User: A leucine in a loop of the target, a DUF305 domain-containing protein, has four side chains of my minibinder gathered around it.

Target: MAFSSRTIVLFTMLLTAAASPSWAQNSTSANPGTGSAGRNEQQFMVDNDLAMSDMTRAMLVKPTGDVDHDFAAMMIPHHQGAIDMARAELKYGHNEDLRRLAHNIIAQQQQEISIMRRATGEDSQASDKPLPPSGPKPDAANRPSAMNAMHMK

Starting binder: SDAEVDWLLALIRIAKEDYRFLEALYQRIQAMMAASDGEESEEIEERLDKAEKQMKEVQRMAKKFTEELEEAQ

Backbone model:
Amino acid sequence: MAFSSRTIVLFTMLLTAAASPSWAQNSTSANPGTGSAGRNEQQFMVDNDLAMSDMTRAMLVKPTGDVDHDFAAMMIPHHQGAIDMARAELKYGHNEDLRRLAHNIIAQQQQEISIMRRATGEDSQASDKPLPPSGPKPDAANRPSAMNAMHMK
Amino acid sequence: SDAEVDWLLALIRIAKEDYRFLEALYQRIQAMMAASDGEESEEIEERLDKAEKQMKEVQRMAKKFTEELEEAQ
Repeated sequence: MAFSSRTIVLFTMLLTAAASPSWAQNSTSANPGTGSAGRNEQQFMVDNDLAMSDMTRAMLVKPTGDVDHDFAAMMIPHHQGAIDMARAELKYGHNEDLRRLAHNIIAQQQQEISIMRRATGEDSQASDKPLPPSGPKPDAANRPSAMNAMHMK
Repeated sequence: SDAEVDWLLALIRIAKEDYRFLEALYQRIQAMMAASDGEESEEIEERLDKAEKQMKEVQRMAKKFTEELEEAQ
């Protein structure tokens, strides 16, 4: 089974299932999901669907043959989608346990995105944070030439 | 190579499916705007702008994948 070329398709099928509200909307006839509570639900679902689409689109990457690079390239937008959905809960949700969970999701997954970017060298935008161990010190820049090694041989 | 062609065909197919999903979503947001009677129109317009931006992005990606497919064939 060619899982490596099919992984993105599995996420797309999940996204396709999220289009269900359109064919379900005619069934309840004058179900008054009307009013501000019903509009909040509609706007929440729009924000959720936008996050799912943005996540799925951003995960459309060509394999590079480097598992660590490919993992980060797909997992970063997956995390951003989860953050966006958690923000929609904070905007429209009222359950205090779920709102607290949404805050934790945002904070934790923002940190994990930063970790993945640093681990793969994509964090070039953190140029004001010179954290990496510098290369050999300037005194090491004068390593003897290969000519000396050739004479010893 | 055949493997690169297979990847590109799959990515193009998924991008086209996402575009159709976004088109349906855009129409839902337009219906919300028409029903809003002017209330919350700024937030609904923001959602329209987001959906339109995502549609343009996925079109750009599908065009890029298609050009790469032509080069690989």

How do the two fit together?

Reply: That is target Leu60, touched by binder Leu11, Ile14, Met61 and Phe65. The binder's two helices also lie along the target helix bearing Val46, Asp49, Ser53 and Arg57. All structures and outcomes here are computed, not measured. Each trial makes swaps in the template, the best binder so far, and is compared with it.

User: What does Leu11→Met + Gln27→Lys do to complex formation?

Reply: It is predicted to change little, so the template stays. On helix 1, methionine keeps the leucine's contact with target Leu60 but loses Lys62, which binder Trp7 picks up as the pose shifts. Neither residue at 27 steadily touches the target.

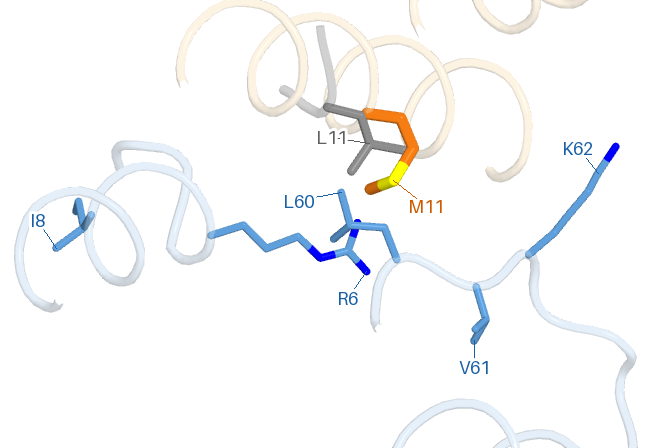
Leu11→Met, old side chain gray and new orange, with target residues including Leu60, Val61 and Lys62 in blue. Dashes in these pictures mark polar contacts in a single prediction; the text follows the consensus of the predictions, so the two can differ.

User: Phe21→Ala + Ala51→Leu + Met61→Asp: keep or toss?

Reply: Toss; predicted binding is far worse, with no reliable pose. In the template, Phe21 rests on target Asp49 and Ser53, Ala51 grazes Leu50, and Met61 covers Arg57 and Leu60. A charge beside that leucine may be costly, but no swap is isolated.

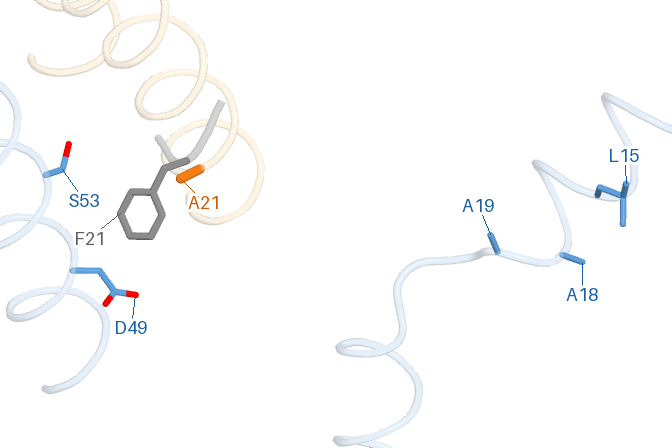
Phe21→Ala, with target Asp49 and Ser53.

User: Could Asp18→Ser + Leu22→His boost affinity?

Reply: No, predicted binding drops sharply, and the binder's placement becomes uncertain. Both original helix 1 residues meet target Ser53, Asp18 by a hydrogen bond and Leu22 by packing. A shorter side chain and a polar ring may disrupt that arrangement.

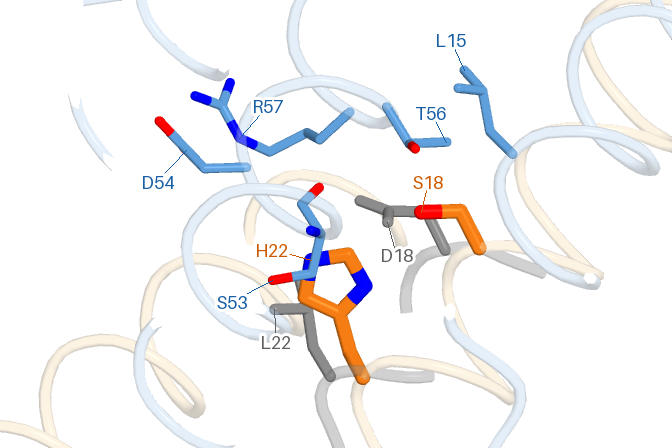
Asp18→Ser + Leu22→His, with target Ser53, Asp54, Thr56 and Arg57.

User: Predict the effect of Ile14→Val + Phe21→Leu.

Reply: Complex formation is predicted to be disfavoured. Valine still reaches target Leu60, but leucine loses the ring's contacts with target Asp49 and Ser53. Either swap could be responsible.

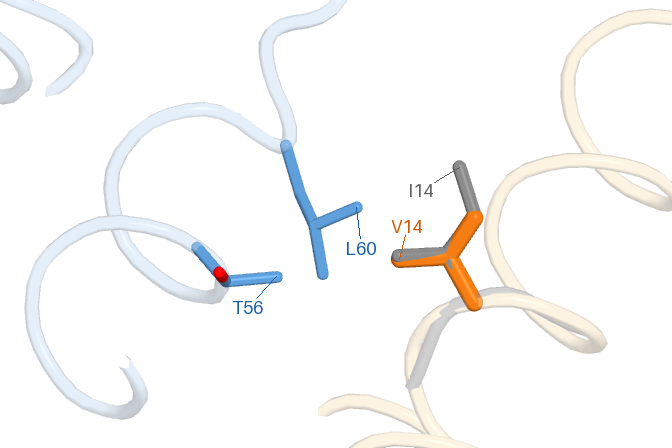
Ile14→Val near target Thr56 and Leu60, with the old binder laid onto the new pose.

User: Keep or toss Trp7→Ile + Arg28→Leu?

Reply: Toss; modelled binding is much weaker, and no dependable pose emerges. The swaps remove a large ring from target Pro63 and a salt bridge to target Asp49, whose charge leucine cannot balance.

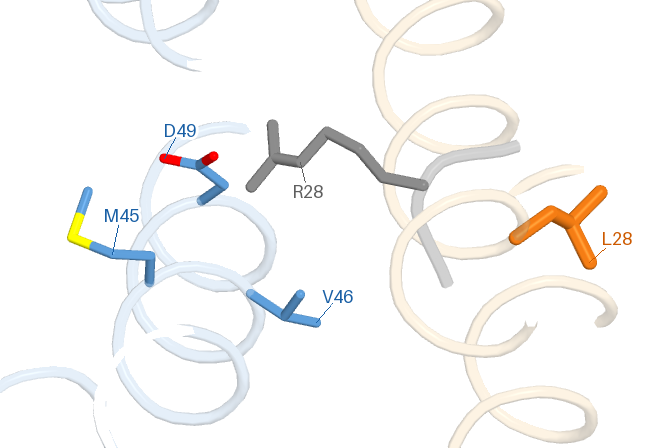
Arg28→Leu on the earlier design's pose, with target Met45, Val46 and Asp49.

User: Could Arg47→Gln + Met55→Ile strengthen binding?

Reply: Yes, binding is predicted to improve, and this becomes the template. Arg47, on helix 2, forms a salt bridge with target Asp47 but sits near the target's positive Lys91. Neutral glutamine hydrogen-bonds to target Asp47, Tyr92 and the Gln43 backbone, plausibly keeping polar contact without the repulsion. Position 55 has no steady contact, though its swap may contribute.

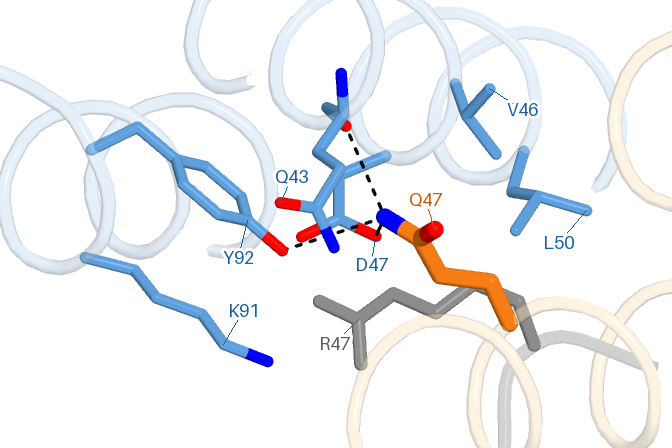
Arg47→Gln, with target Gln43, Asp47, Lys91 and Tyr92.

User: How does Glu43→Pro + Ala51→Ile affect complex formation?

Reply: It is predicted to be strongly disfavoured, with no trustworthy pose. Binder Glu43 lies against target Lys91, and Ala51 just brushes target Leu50. Proline may distort helix 2, or isoleucine may crowd the space that alanine fits.

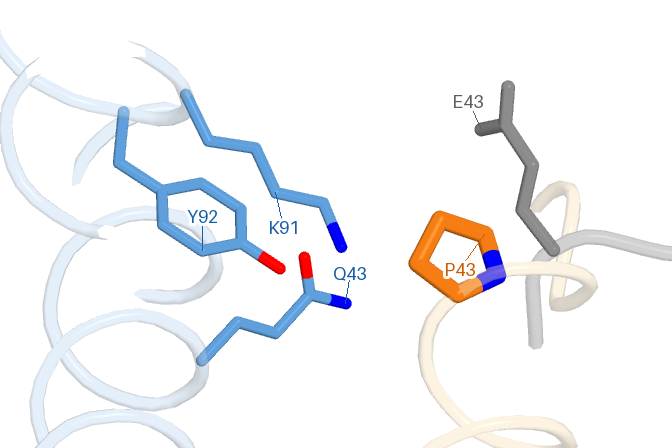
Glu43→Pro, with target Gln43, Lys91 and Tyr92.

User: Ile29→Trp + Glu40→Trp: keep or toss?

Reply: Toss; computed binding worsens greatly, leaving the pose in doubt. In the template, Ile29 sits on target Val46 and Glu40 pairs with target Arg39. The bulky rings may not fit, and neither supplies a negative charge.

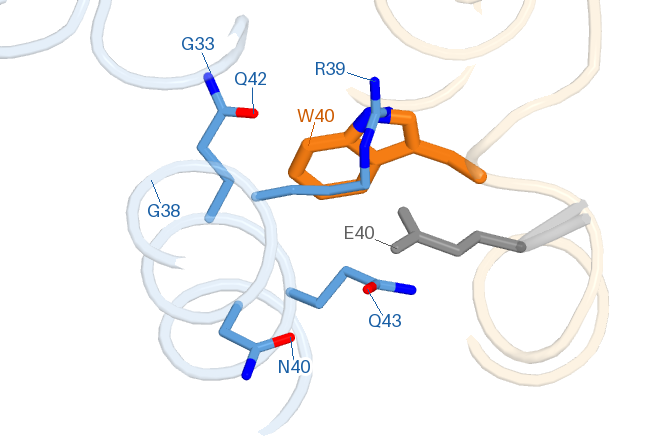
Glu40→Trp on the earlier design's pose, with target Arg39, Gln42 and Gln43.

User: Could Glu17→Ile + Phe21→Leu raise affinity?

Reply: No, it is expected to reduce binding. Binder position 17 has no steady contact before or after. Leucine at 21 again misses target Asp49 and Ser53, and in the shifted pose binder Gln47 loses its bond to target Tyr92.

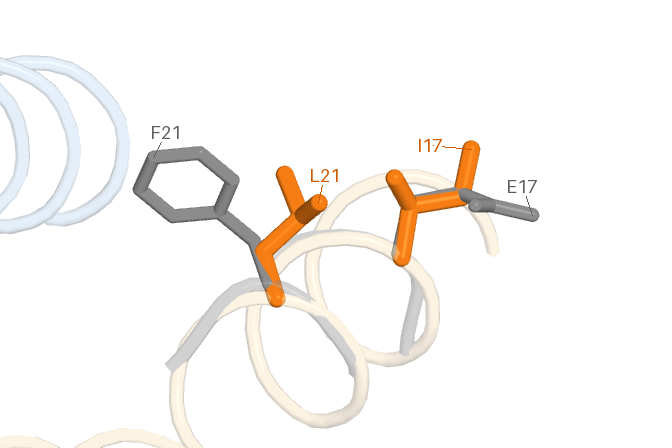
Glu17→Ile + Phe21→Leu, with the old binder laid onto the new pose and no target residue near enough to draw.

User: What is the prediction for Ile14→Leu + Glu43→Ser?

Reply: Complex formation is predicted to be favoured, and both swaps enter the template. Leucine preserves the nonpolar contact with target Leu60. Serine trades packing against target Lys91 for a hydrogen bond to target Gln43, which also gains one from binder Gln47. That polar network may help, though the swaps are not separated.

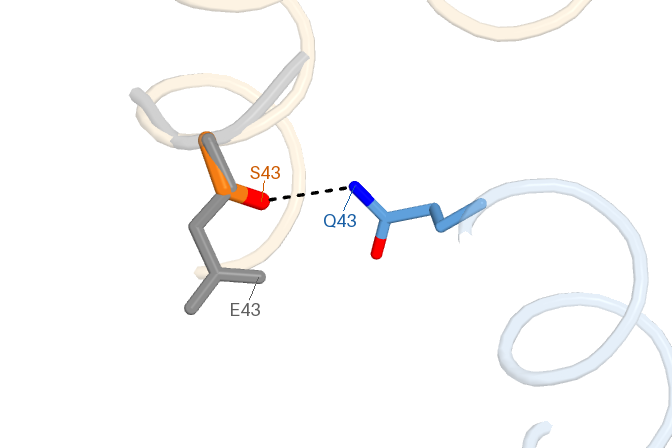
Glu43→Ser beside target Gln43, with the old binder laid onto the new pose.

User: Keep or toss Phe21→Gly + Glu23→Gln?

Reply: Either; predicted binding is about level, so the template stands. Glycine gives up packing on target Asp49 and Ser53. Position 23 goes from skimming target Val9 to hydrogen-bonding with target Thr12, outside the main site, which might compensate.

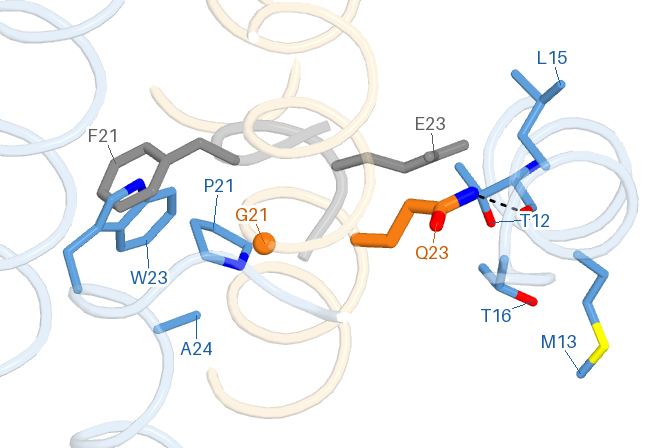
Phe21→Gly + Glu23→Gln, with target Thr12, Pro21, Trp23 and Ala24.

User: Could Tyr19→Asp + Ser43→Thr tighten binding?

Reply: No, modelled binding falls steeply, without a credible pose. Binder Tyr19 has no steady target partner, and threonine retains the hydroxyl that Ser43 offers target Gln43, so the contacts do not explain this.

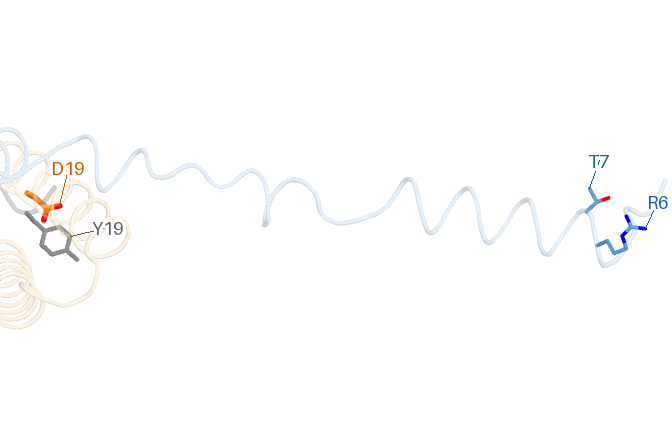
Tyr19→Asp, with target Arg6 and Thr7.

User: Predict the outcome of Leu14→Gln + Tyr26→Glu + Ile29→Ala.

Reply: Complex formation is predicted to be heavily disfavoured. Glutamine still touches target Leu60 but is polar, and binder Met61 slips off that leucine. Alanine no longer reaches target Val46, while position 26 stays out of contact. Poorer cover of both hydrophobic spots is a plausible cause.

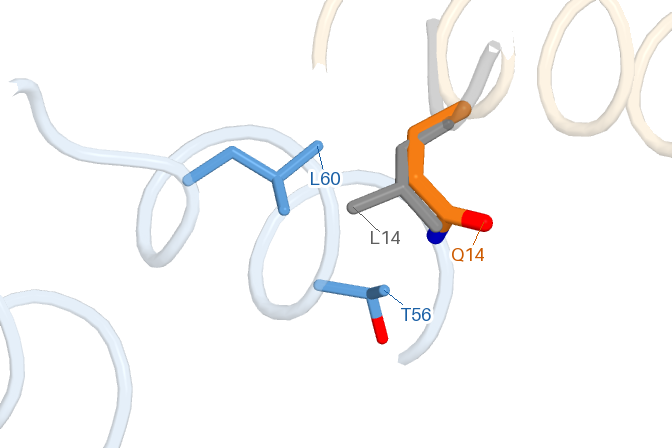
Leu14→Gln near target Thr56 and Leu60, with the old binder laid onto the new pose.

User: Trp7→Thr + Leu11→Met + Gln54→Ser: keep or toss?

Reply: Keep; predicted binding improves, and all three join the template. Threonine surrenders most of the tryptophan's contact with target Lys62 and Pro63, while methionine extends from target Leu60 to Val61 and Lys62. On helix 2, serine replaces glutamine's broader contacts with hydrogen bonds to just target Asp54 and Arg57. Methionine brings no evident gain in the first trial, so any benefit from it may depend on its neighbours.

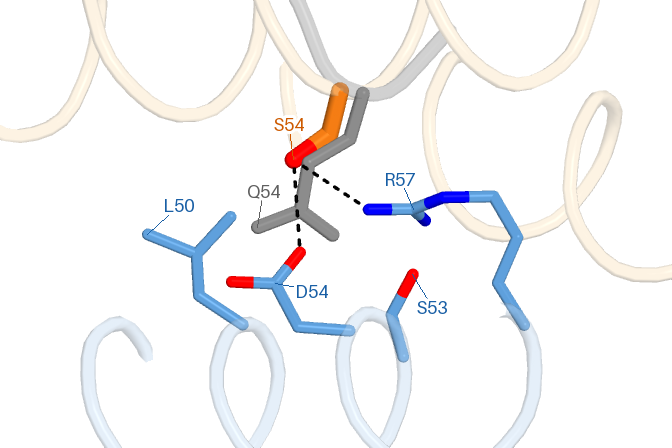
Gln54→Ser, with target Leu50, Ser53, Asp54 and Arg57.

User: Could Phe21→Gly + Gln27→Lys + Glu40→Asp boost affinity?

Reply: No, binding is expected to stay level, and the template is unchanged. Aspartate preserves the salt bridge to target Arg39, binder Glu39 adds another, and position 27 remains uninvolved. Losing the ring's contacts to glycine again carries no clear net cost.

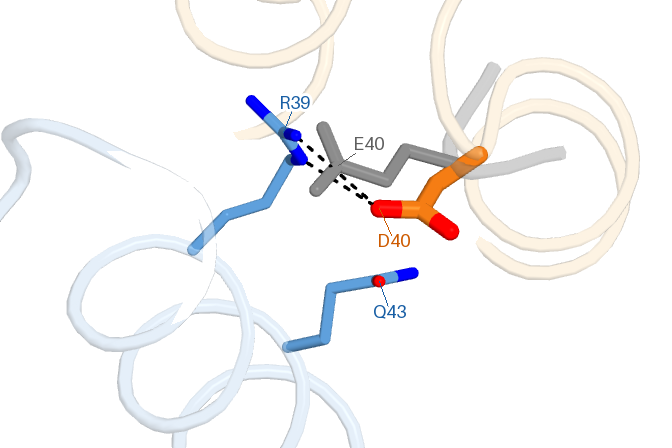
Glu40→Asp near target Arg39 and Gln43, with the old binder laid onto the new pose.

User: What does Phe21→Leu + Arg28→Phe + Glu40→Asp do to complex formation?

Reply: It is predicted to be strongly disfavoured, with no convincing pose. Aspartate at 40 is tolerated in the previous trial, so suspicion falls on leucine at 21 and on losing Arg28's salt bridge to target Asp49.

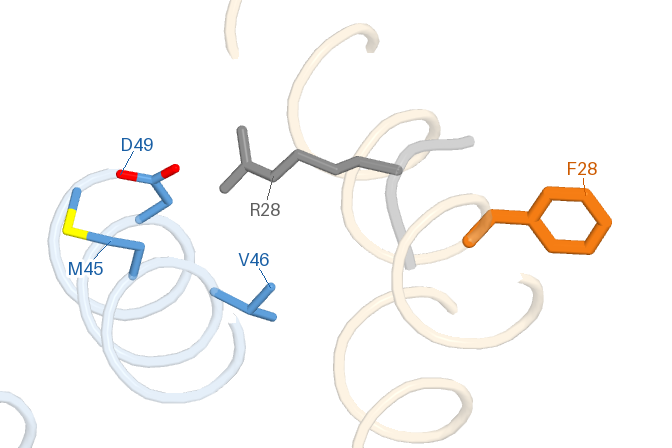
Arg28→Phe on the earlier design's pose, with target Met45, Val46 and Asp49.

User: Keep or toss Gln27→Lys + Lys53→Asp?

Reply: Either; computed binding is much the same, and the template stays. The pose shifts, but neither position steadily touches the target before or after, which may be why the altered charges matter little.

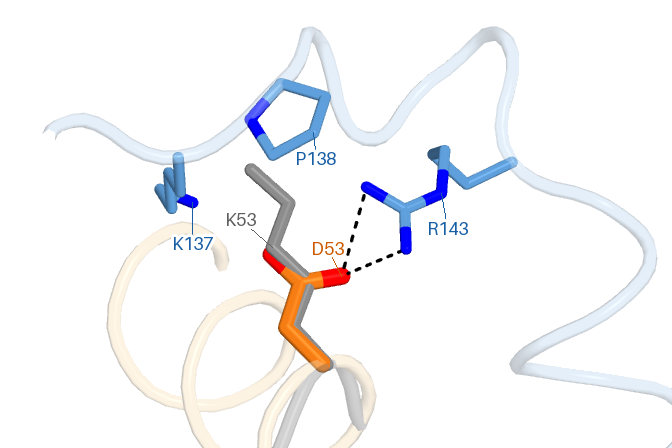
Lys53→Asp and target Lys137, Pro138 and Arg143, with the old binder laid onto the new pose.

User: Which design comes out best overall?

Reply: The one carrying Trp7→Thr + Leu11→Met + Ile14→Leu + Glu43→Ser + Arg47→Gln + Gln54→Ser + Met55→Ile. It is predicted to bind far better than the start, with a confidently modelled interface.

Its sequence: SDAEVDTLLAMIRLAKEDYRFLEALYQRIQAMMAASDGEESESIEEQLDKAEKSIKEVQRMAKKFTEELEEAQ

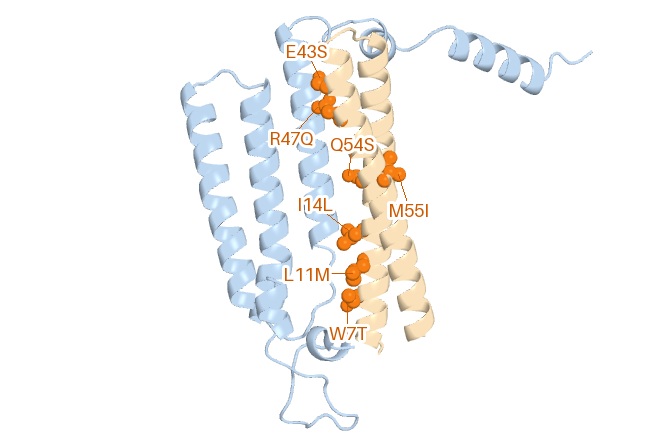
The final complex, target pale blue and binder pale orange, with side chains that differ from the start as orange spheres.

User: What does this target want from a binder?

Reply: The predictions favour nonpolar cover in two places: binder Met11, Leu14, Met61 and Phe65 around target Leu60, and binder Leu25, Ile29 and Met32 over target Val46. Opposite charges border these patches, with binder Asp18 and Glu57 facing target Arg57, Arg28 facing target Asp49, an acid at 40 facing target Arg39, and Glu68 facing target Lys62. Along helix 2, they favour neutral hydrogen-bonding residues: serine at 43 and 54, glutamine at 47.

At binder position 21, designs with phenylalanine or glycine hold up while those with leucine or alanine fare worse, so lost packing alone is no explanation. The predictions also discourage replacing Arg28 with a hydrophobe, changing Asp18 and Leu22 together, polar residues at 14 or 61, aspartate at 19, drastic size changes at 29, bulk at 51, and proline or threonine at 43. Each warning is an inference, since every trial combines swaps.